# Designing an antibody Fv against CutA

The target is the divalent-cation tolerance protein CutA, from unclassified Acidobacteriota.

Target sequence: MMDKLIVFVTCEPKEQAEQIAQTVVTEKLAACVNVLPGVRSCYVWERQLTWSDEVLLLIKTTRGRFAQLENRIKGLHSYSLPEIAGVTIDEAYEKYIDWIDASVGG

Starting design, numbered sequentially along each chain: VH: EVQLVQSGAEVKKPGASVKVSCKASGYDFTFTFMYWVRQAPGQGLEWIGEIRIIEDKKNFNEKFKSRATLTVDTSTSTAYLELSSLRSEDTAVYYCARRERGDYWGQGTLVTVSS VL: DIQMTQSPSSLSASVGDRVTITCKASQNIVVELAWFQQKPGKAPKGLIRSAKILDSGVPSRFSGSGSGTDFTLTISSLQPEDFATYYCQQRKNGLGTFGQGTKVEIK

This is the structural model for those sequences.
Amino acid sequence: MMDKLIVFVTCEPKEQAEQIAQTVVTEKLAACVNVLPGVRSCYVWERQLTWSDEVLLLIKTTRGRFAQLENRIKGLHSYSLPEIAGVTIDEAYEKYIDWIDASVGG
Amino acid sequence: EVQLVQSGAEVKKPGASVKVSCKASGYDFTFTFMYWVRQAPGQGLEWIGEIRIIEDKKNFNEKFKSRATLTVDTSTSTAYLELSSLRSEDTAVYYCARRERGDYWGQGTLVTVSS
Amino acid sequence: DIQMTQSPSSLSASVGDRVTITCKASQNIVVELAWFQQKPGKAPKGLIRSAKILDSGVPSRFSGSGSGTDFTLTISSLQPEDFATYYCQQRKNGLGTFGQGTKVEIK
């Protein structure tokens, strides 16, 4: 359980999100990516309160793949400091966890 | 409010080097990709290279890789392009630009290489 | 290296015309493409990023479309201030190759 992650990534536009998803799944850096459109992001940027339209990726992977996953996403992402943040899966259906391991070669 | 202000025009002889500065203001200097472009008289835009400042990661057009150096000084929010072994065909206007949720360009620096 | 080919190299059009400029990449760049406008004696100005996202302050008559290798910049109703040269630039893998430019002349 401690070695499985959901990794959050935001980007724009939807086509970049889909490119990232296809790339990381195809290269076995992730088992699955959910692509969630319709995200409204609020933050301070260049000293101004800013709203932007983004797409959220929920990436299912292992801790062992995280470094390669991060590096691959940085190379595809248009932002100089992209949001790439993982949370540990503490509780999960065991067969689902087994599937994640098998999908990334674990 | 984002501004990129470049150093003044330069006249150089063949074989010399030139160092063009680009001072940034109006944003956090480290959160960007800074790139350099040149434009010879009457010609199009030619990309030289870029630096991802937060990671000090550089990429170059192969044409310039052996002669171009990209550096930054974060204490002064300034990026630099140094181009060595100058030739007459290096005569151009040199631009700095940033790309981060839109592109902003400096005013350009004319570099003239003549004997 | 990824090559970018723009067409046409120049065009003449009247105020109010719909203008279309195309850009082809030698490899799949998905949507990693930007469009720029440059007026004589001035630095380029960003118009569009990620193939279709308008940069701040760009008039809505400008639009971008395409993905993969074929991209289009459209000006829906040409204005006198749109006389300029337009460039596409690919941005895949931290590179930044420009197309050769398209000069738009207004009658």

All structures and binding outcomes here are computed by a model rather than measured.

## The VH loops at target Trp45 and Tyr79

How would you describe the impact of VH Y27A + VH R101S, given that VH Tyr27 rests against target Glu46 and VH Arg101 against target Trp45 and Tyr79? Negative, according to the prediction. VH Ala27 only grazes target Arg47, and VH Ser101 hardly reaches Trp45. VH Asp28 gains contacts nearby, but VH Phe31 and Glu100 lose hydrogen bonds to target Ser80. The small replacements probably leave too much surface uncovered.

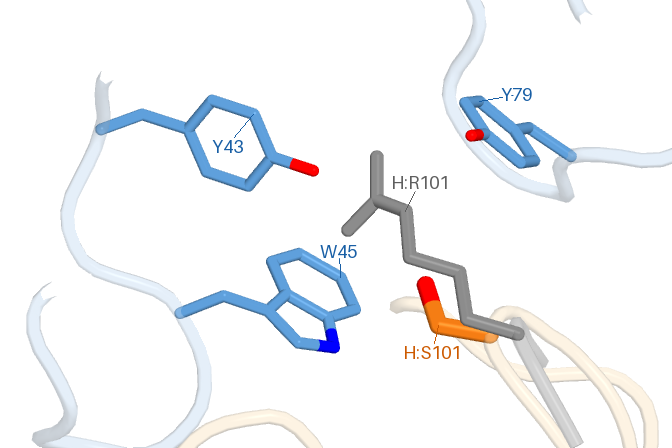
VH R101S near target Tyr43, Trp45 and Tyr79, with the old side chain gray, the new one orange and the target's residues blue. These views use one predicted model apiece and draw its polar contacts as dashes; the text counts only contacts that most of the models share.

VH Arg101 lies on target Trp45 and Tyr79, and VL Val30 on target Gln19. Where does the VH R101V + VL V30Y variant stand relative to the best design so far? Behind it in predicted binding. VL Tyr30 still meets Gln19, while VH Val101 merely brushes the aromatic pair. Valine may be too short to replace arginine, which can lie along a ring face.

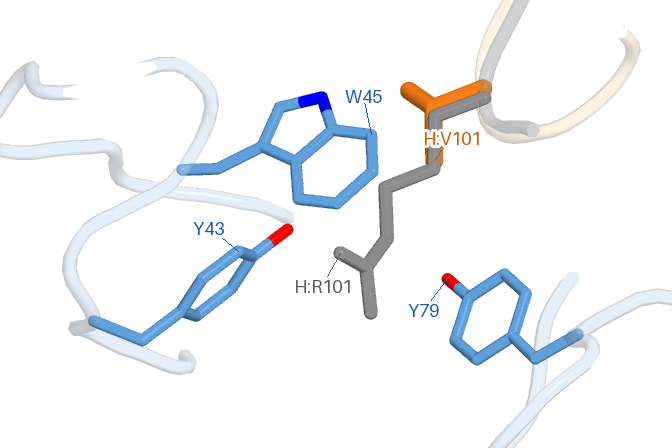
VH R101V beside target Tyr43, Trp45 and Tyr79.

VH Phe31 touches target Trp45 and Leu81 and makes a backbone hydrogen bond to Ser80, while VH Arg101 covers Trp45 and Tyr79. Does VH F31Y + VH R101Y reduce affinity? Yes, modelled affinity decreases. VH Tyr101 keeps the arginine's partners and VH Thr32 gains contact with Trp45, but VH Tyr31 and Glu100 no longer lie against that ring. Disturbed packing around Trp45 is a plausible cause, though neither mutation is isolated.

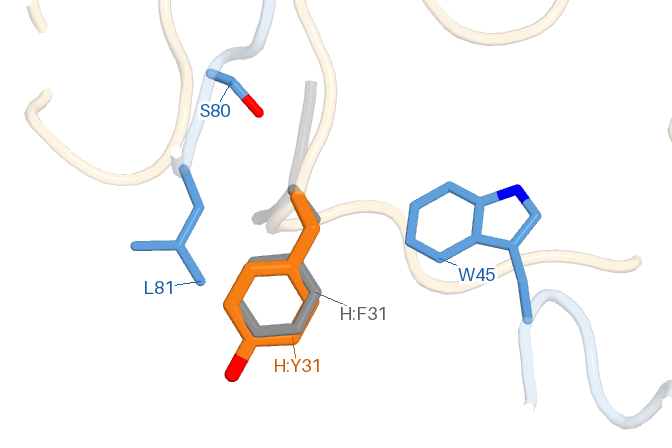
VH F31Y with target Trp45, Ser80 and Leu81.

VL Val31 sits against target Pro13 and Glu15, and VH Phe31 against target Trp45 and Leu81. If VH F31Y + VL V31L were the only difference from the best design so far, would binding remain the same? No, it is predicted to fall sharply. The model cannot place this variant reliably, so there are no contacts to show whether the added hydroxyl or the larger leucine is responsible.

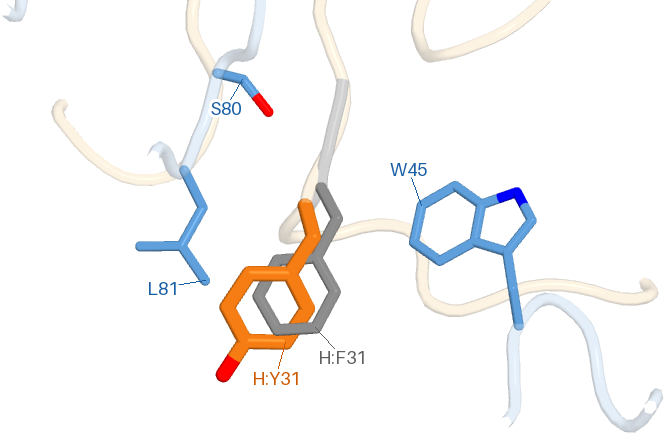
VH F31Y, shown alongside target Trp45, Ser80 and Leu81.

## CDR-H2 and the VL loops

VH Ile54 skims target Ser80 and Leu81, and VL Ile53 rests on target Glu12 and Pro13. Does VH I54L + VL I53T help or hurt? Neither, in the prediction. VH Leu54 settles against Leu81, while the smaller VL Thr53 leaves Pro13 and scarcely meets Glu12. The gain and loss may cancel, or both may matter little.

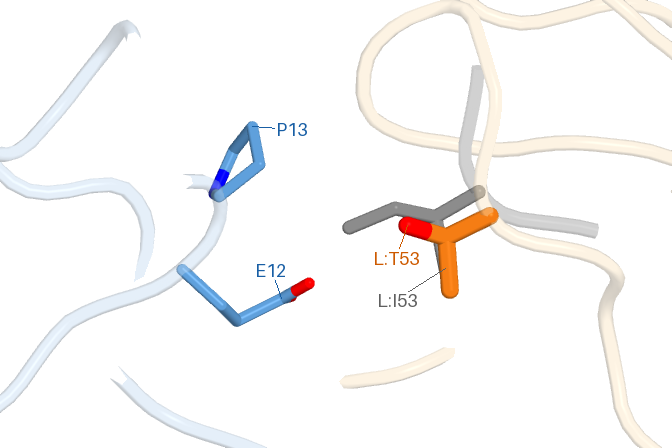
VL I53T next to target Glu12 and Pro13.

VH Glu55 forms a salt bridge with target Lys74, and VL Glu32 hydrogen-bonds to target Gln19. Is VH E55D + VL E32D worth making? Not for binding; no change is expected. Aspartate keeps the charge with less reach, and both interactions fade. VH Arg52 also loses its bond to the target Ser80 backbone and sits near the like-charged Lys74. The level result suggests that these bonds are dispensable here.

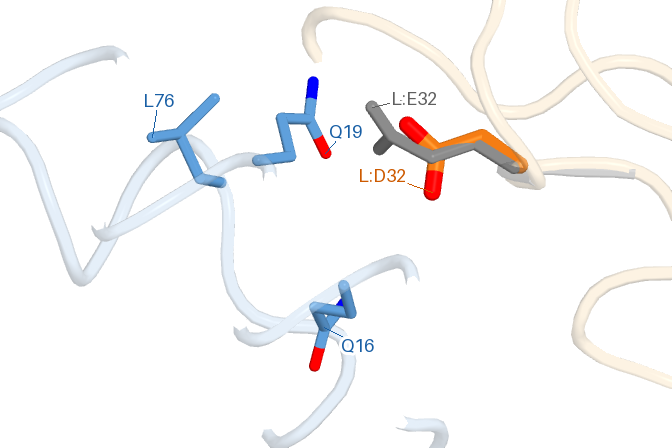
VL E32D among target Gln16, Gln19 and Leu76.

VH Arg52 hydrogen-bonds to the backbone of target Lys74 and Ser80, and VL Ile53 covers target Glu12 and Pro13. What is the impact of VH R52D + VL I53N? Strongly negative, the model predicts. No dependable bound arrangement emerges. Aspartate cannot donate hydrogen bonds to backbone carbonyls as arginine does, which makes R52D a reasonable suspect, but the polar VL Asn53 could contribute.

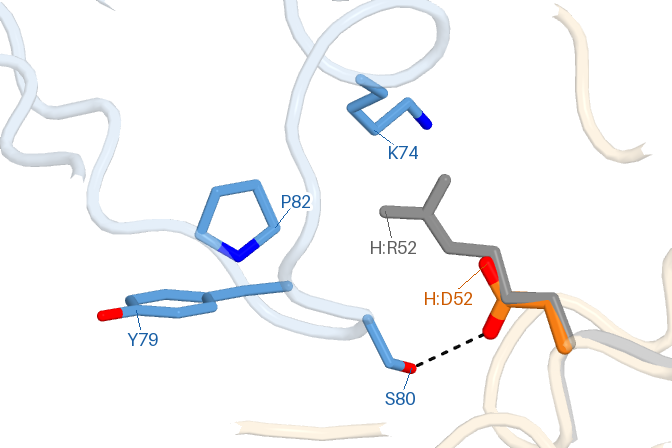
VH R52D with target Lys74, Tyr79, Ser80 and Pro82.

## The base of CDR-H3

VH Arg99 has only a glancing contact with target Ser78, while VL Ile53 lies on target Glu12 and Pro13. Where does VH R99Y + VL I53T stand against the best design so far? Far behind in predicted binding, with no trustworthy structure of the complex. I53T was tolerated alongside VH I54L, so suspicion falls on R99Y. The arginine's target contacts do not explain this; it may support the loop's shape.

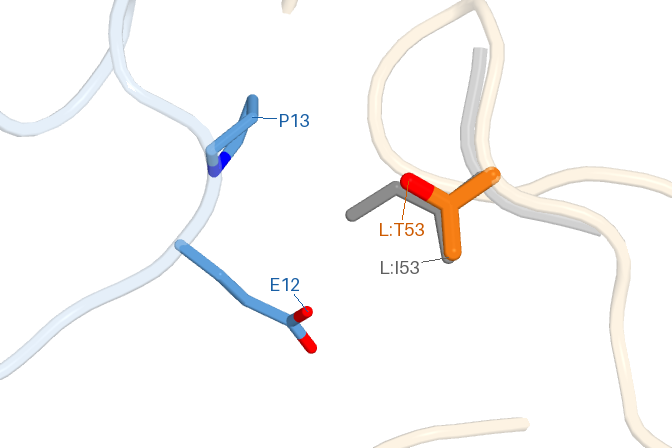
VL I53T, drawn with target Glu12 and Pro13.

VH Arg98 makes a salt bridge to target Glu46, and VL Glu32 bonds to target Gln19. Does VH R98K + VL E32I reduce affinity? No, computed affinity seems steady, and the starting design remains the best so far. VH Lys98 preserves the bridge, and VH Val2 and Tyr104 join it at Glu46. VL Ile32 cannot make the Gln19 bond, and VH Phe31 loses its backbone bond to target Ser80. The changes may roughly balance.

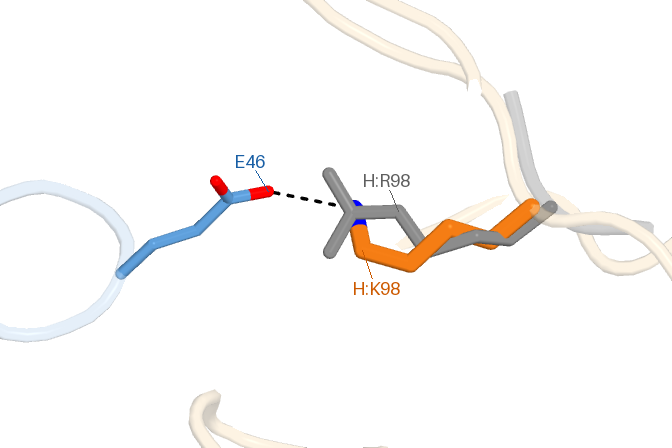
VH R98K beside target Glu46.

## CDR-H1 and the VL loops

VH Thr32 makes a backbone hydrogen bond to target Ser80, and VL Gly94 has no lasting contact with the target. If VH T32S + VL G94R were the only difference, would binding remain the same? No, it is predicted to increase, and both mutations are carried forward. VH Ser32 keeps the bond, while VL Arg94 reaches out to hydrogen-bond to the backbone of target Lys74 and His77. Elsewhere, VH Val2 meets target Glu46 and VH Phe31 loses its Ser80 bond. Arginine suits the exposed carbonyls at the end of a helix, a likely source of the gain, although the serine may share in it.

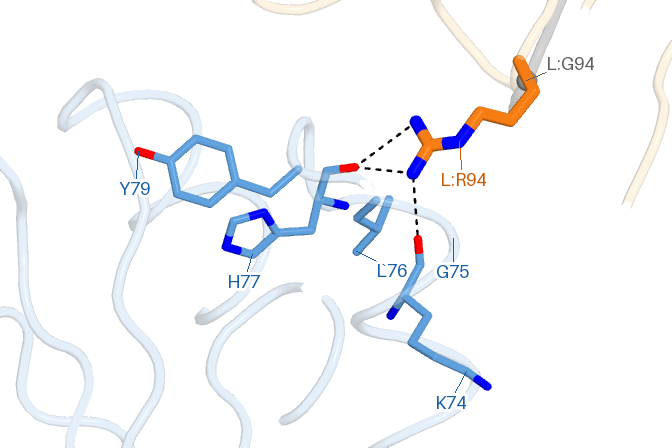
VL G94R with target Lys74, Gly75, Leu76, His77 and Tyr79.

VH Ser32 now holds the backbone bond to target Ser80, and VL Val31 touches target Pro13 and Glu15. Does VH S32G + VL V31I help or hurt? Neither is predicted, so the mutations are not kept. VH Gly32 and VL Ile31 make the same contacts as before. That fits a bond at VH 32 that needs no side chain.

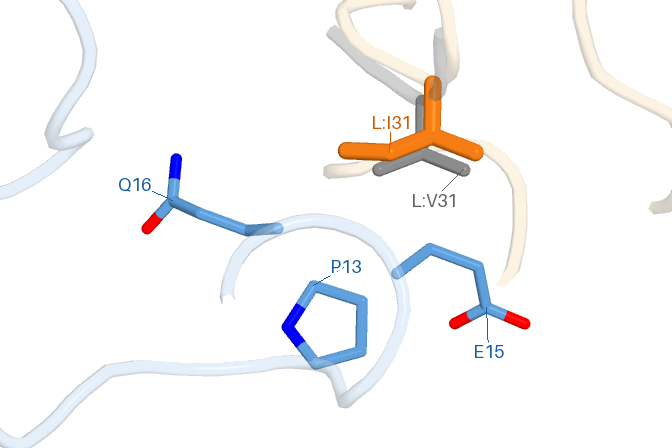
VL V31I near target Pro13, Glu15 and Gln16.

VH Gly26 lightly brushes target Glu46 and Arg47, and VH Phe31 leans on target Trp45 and Leu81. Is VH G26S + VH F31I worth it? Probably, yes. A gain in binding is predicted, and this becomes the best design so far. VH Ile31 keeps both hydrophobic partners, and VH Ser26 hydrogen-bonds to Glu46. VH Tyr27 adds a backbone bond to Glu46 and contact with Arg47, while VH Asp28 meets Trp45. Together the mutations seem to seat the loop more closely.

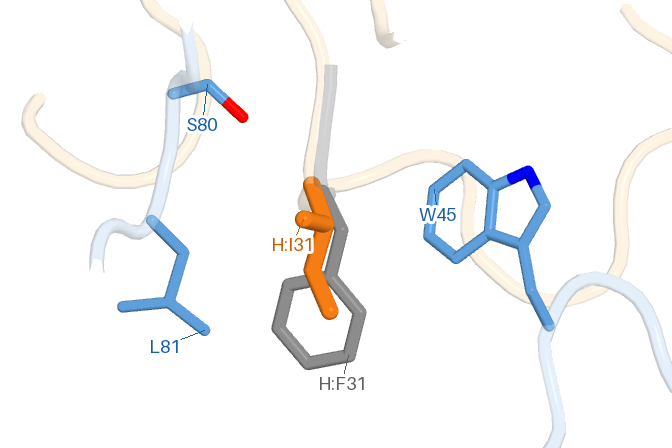
VH F31I against target Trp45, Ser80 and Leu81.

## Charged residues facing target Glu46, Lys74 and Ser80

In this design, VH Arg98 touches target Trp45 as well as bridging to Glu46, and VL Val30 contacts target Glu15 and Gln19. How would you describe the impact of VH R98F + VL V30I? Most likely negative, by the model's estimate. VL Ile30 keeps its partners and VH Phe98 still meets Trp45, but the salt bridge is gone. VH Arg52 also loses packing, and VH Glu100 a bond to target Ser80. The missing positive charge is the likeliest reason.

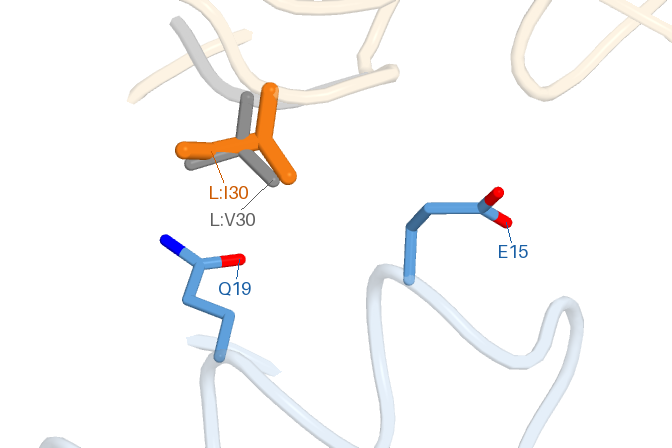
VL V30I beside target Glu15 and Gln19.

VH Glu55 pairs with the charge of target Lys74, and VL Arg94 bonds to the target backbone at Lys74 and His77. Where does VH E55N + VL R94V stand relative to the best design so far? Behind it, as modelled. Neither new residue holds a stable target contact, and VH Arg52 stops resting on Lys74. Losing the VH Glu55 bridge was tolerated earlier, which hints that the VL arginine is the greater loss.

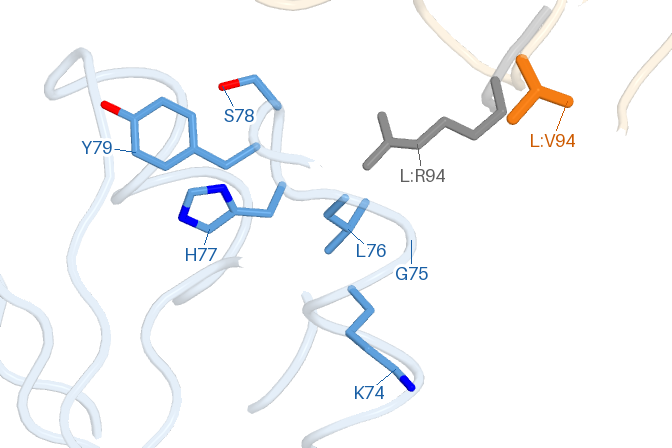
VL R94V with target Lys74, Gly75, Leu76, His77, Ser78 and Tyr79.

VH Arg98 engages target Trp45 and Glu46, while VH Glu100 nestles against target Trp45, Tyr79 and Ser80, bonding to the serine's backbone and side chain. Does VH R98K + VH E100D reduce affinity? No, predicted affinity increases, and both mutations are kept. VH Asp100 retains the glutamate's contacts, VH Lys98 keeps the salt bridge, and VH Tyr104 bonds to Glu46, although the recent gains of VH Ser26 and Tyr27 disappear. A shorter acid may make the same bonds while giving up less flexibility. R98K appeared earlier in a level variant, so the benefit could come from E100D or from the pairing.

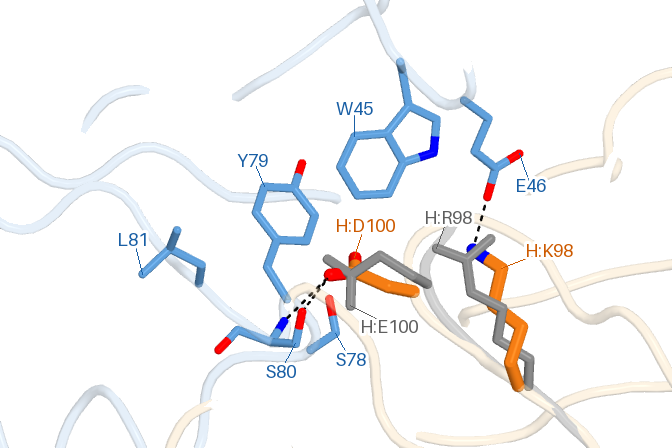
VH R98K + VH E100D with target Trp45, Glu46, Ser78, Tyr79, Ser80 and Leu81.

VH Lys98 bridges to target Glu46, and VL Glu32 hydrogen-bonds to target Gln19. If VH K98R + VL E32V were the only difference, would binding remain the same? No, a large decrease is predicted. VH Arg98 keeps the bridge and regains target Trp45, and the VH Ser26 and Tyr27 contacts return, but VL Val32 hardly reaches Gln19. VH Asp100 loses target Tyr79 and its bond to the Ser80 backbone, and VH Arg101 leaves Trp45. Since other replacements of VL Glu32 were tolerated, arginine may fit poorly alongside VH Asp100, though valine cannot be cleared.

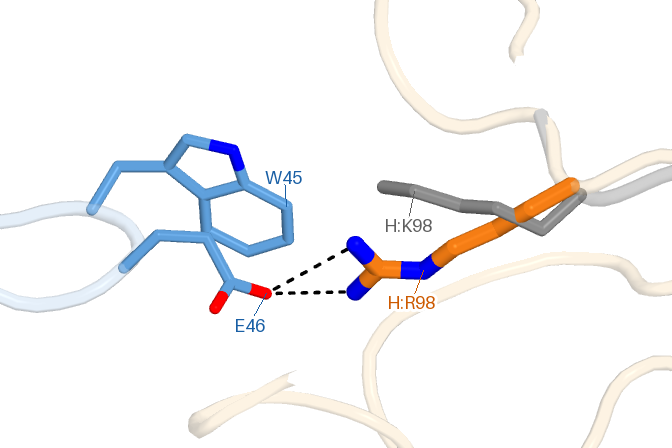
VH K98R near target Trp45 and Glu46.

## The whole interface

The best design overall carries VH G26S + F31I + T32S + R98K + E100D together with VL G94R. It is predicted to bind far better than the start, with a confidently modelled interface.

Final design: VH: EVQLVQSGAEVKKPGASVKVSCKASSYDFTISFMYWVRQAPGQGLEWIGEIRIIEDKKNFNEKFKSRATLTVDTSTSTAYLELSSLRSEDTAVYYCAKRDRGDYWGQGTLVTVSS VL: DIQMTQSPSSLSASVGDRVTITCKASQNIVVELAWFQQKPGKAPKGLIRSAKILDSGVPSRFSGSGSGTDFTLTISSLQPEDFATYYCQQRKNRLGTFGQGTKVEIK

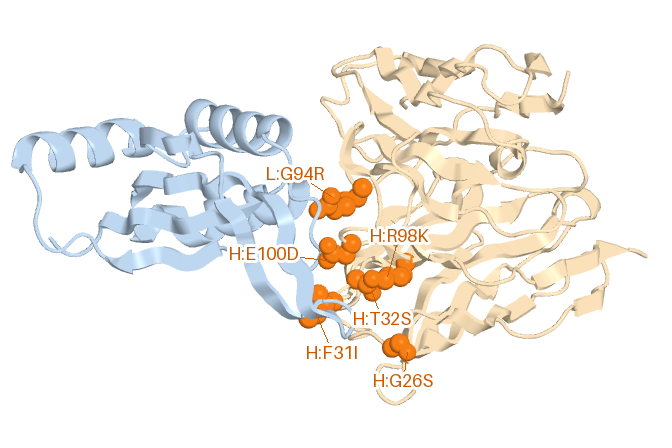
The final complex, with the target pale blue, the binder pale orange and the side chains that differ from the start as orange spheres.

The predictions favor a binder centered on target Trp45, Glu46 and the stretch from Lys74 to Leu81. Because mutations came in pairs, the preferences at single positions are inferences. In CDR-H3, they are a positive charge at VH 98 for Glu46 and an acid at VH 100 for Ser80, best combined as lysine and aspartate, with VH Arg101 across Trp45 and Tyr79. CDR-H1 does best with a hydrophobic isoleucine at VH 31, serine at VH 26 and a small residue at VH 32. Arginines at VH 52 and VL 94 supply long hydrogen-bond donors to the target backbone.

VH 54, VH 55, VL 32 and VL 53 accept some substitutions without predicted gain. The predictions argue against replacing the arginines at VH 52, VH 99, VH 101 or VL 94, putting tyrosine at VH 31, removing the charge at VH 98, or combining VH Arg98 and VL Val32 with VH Asp100.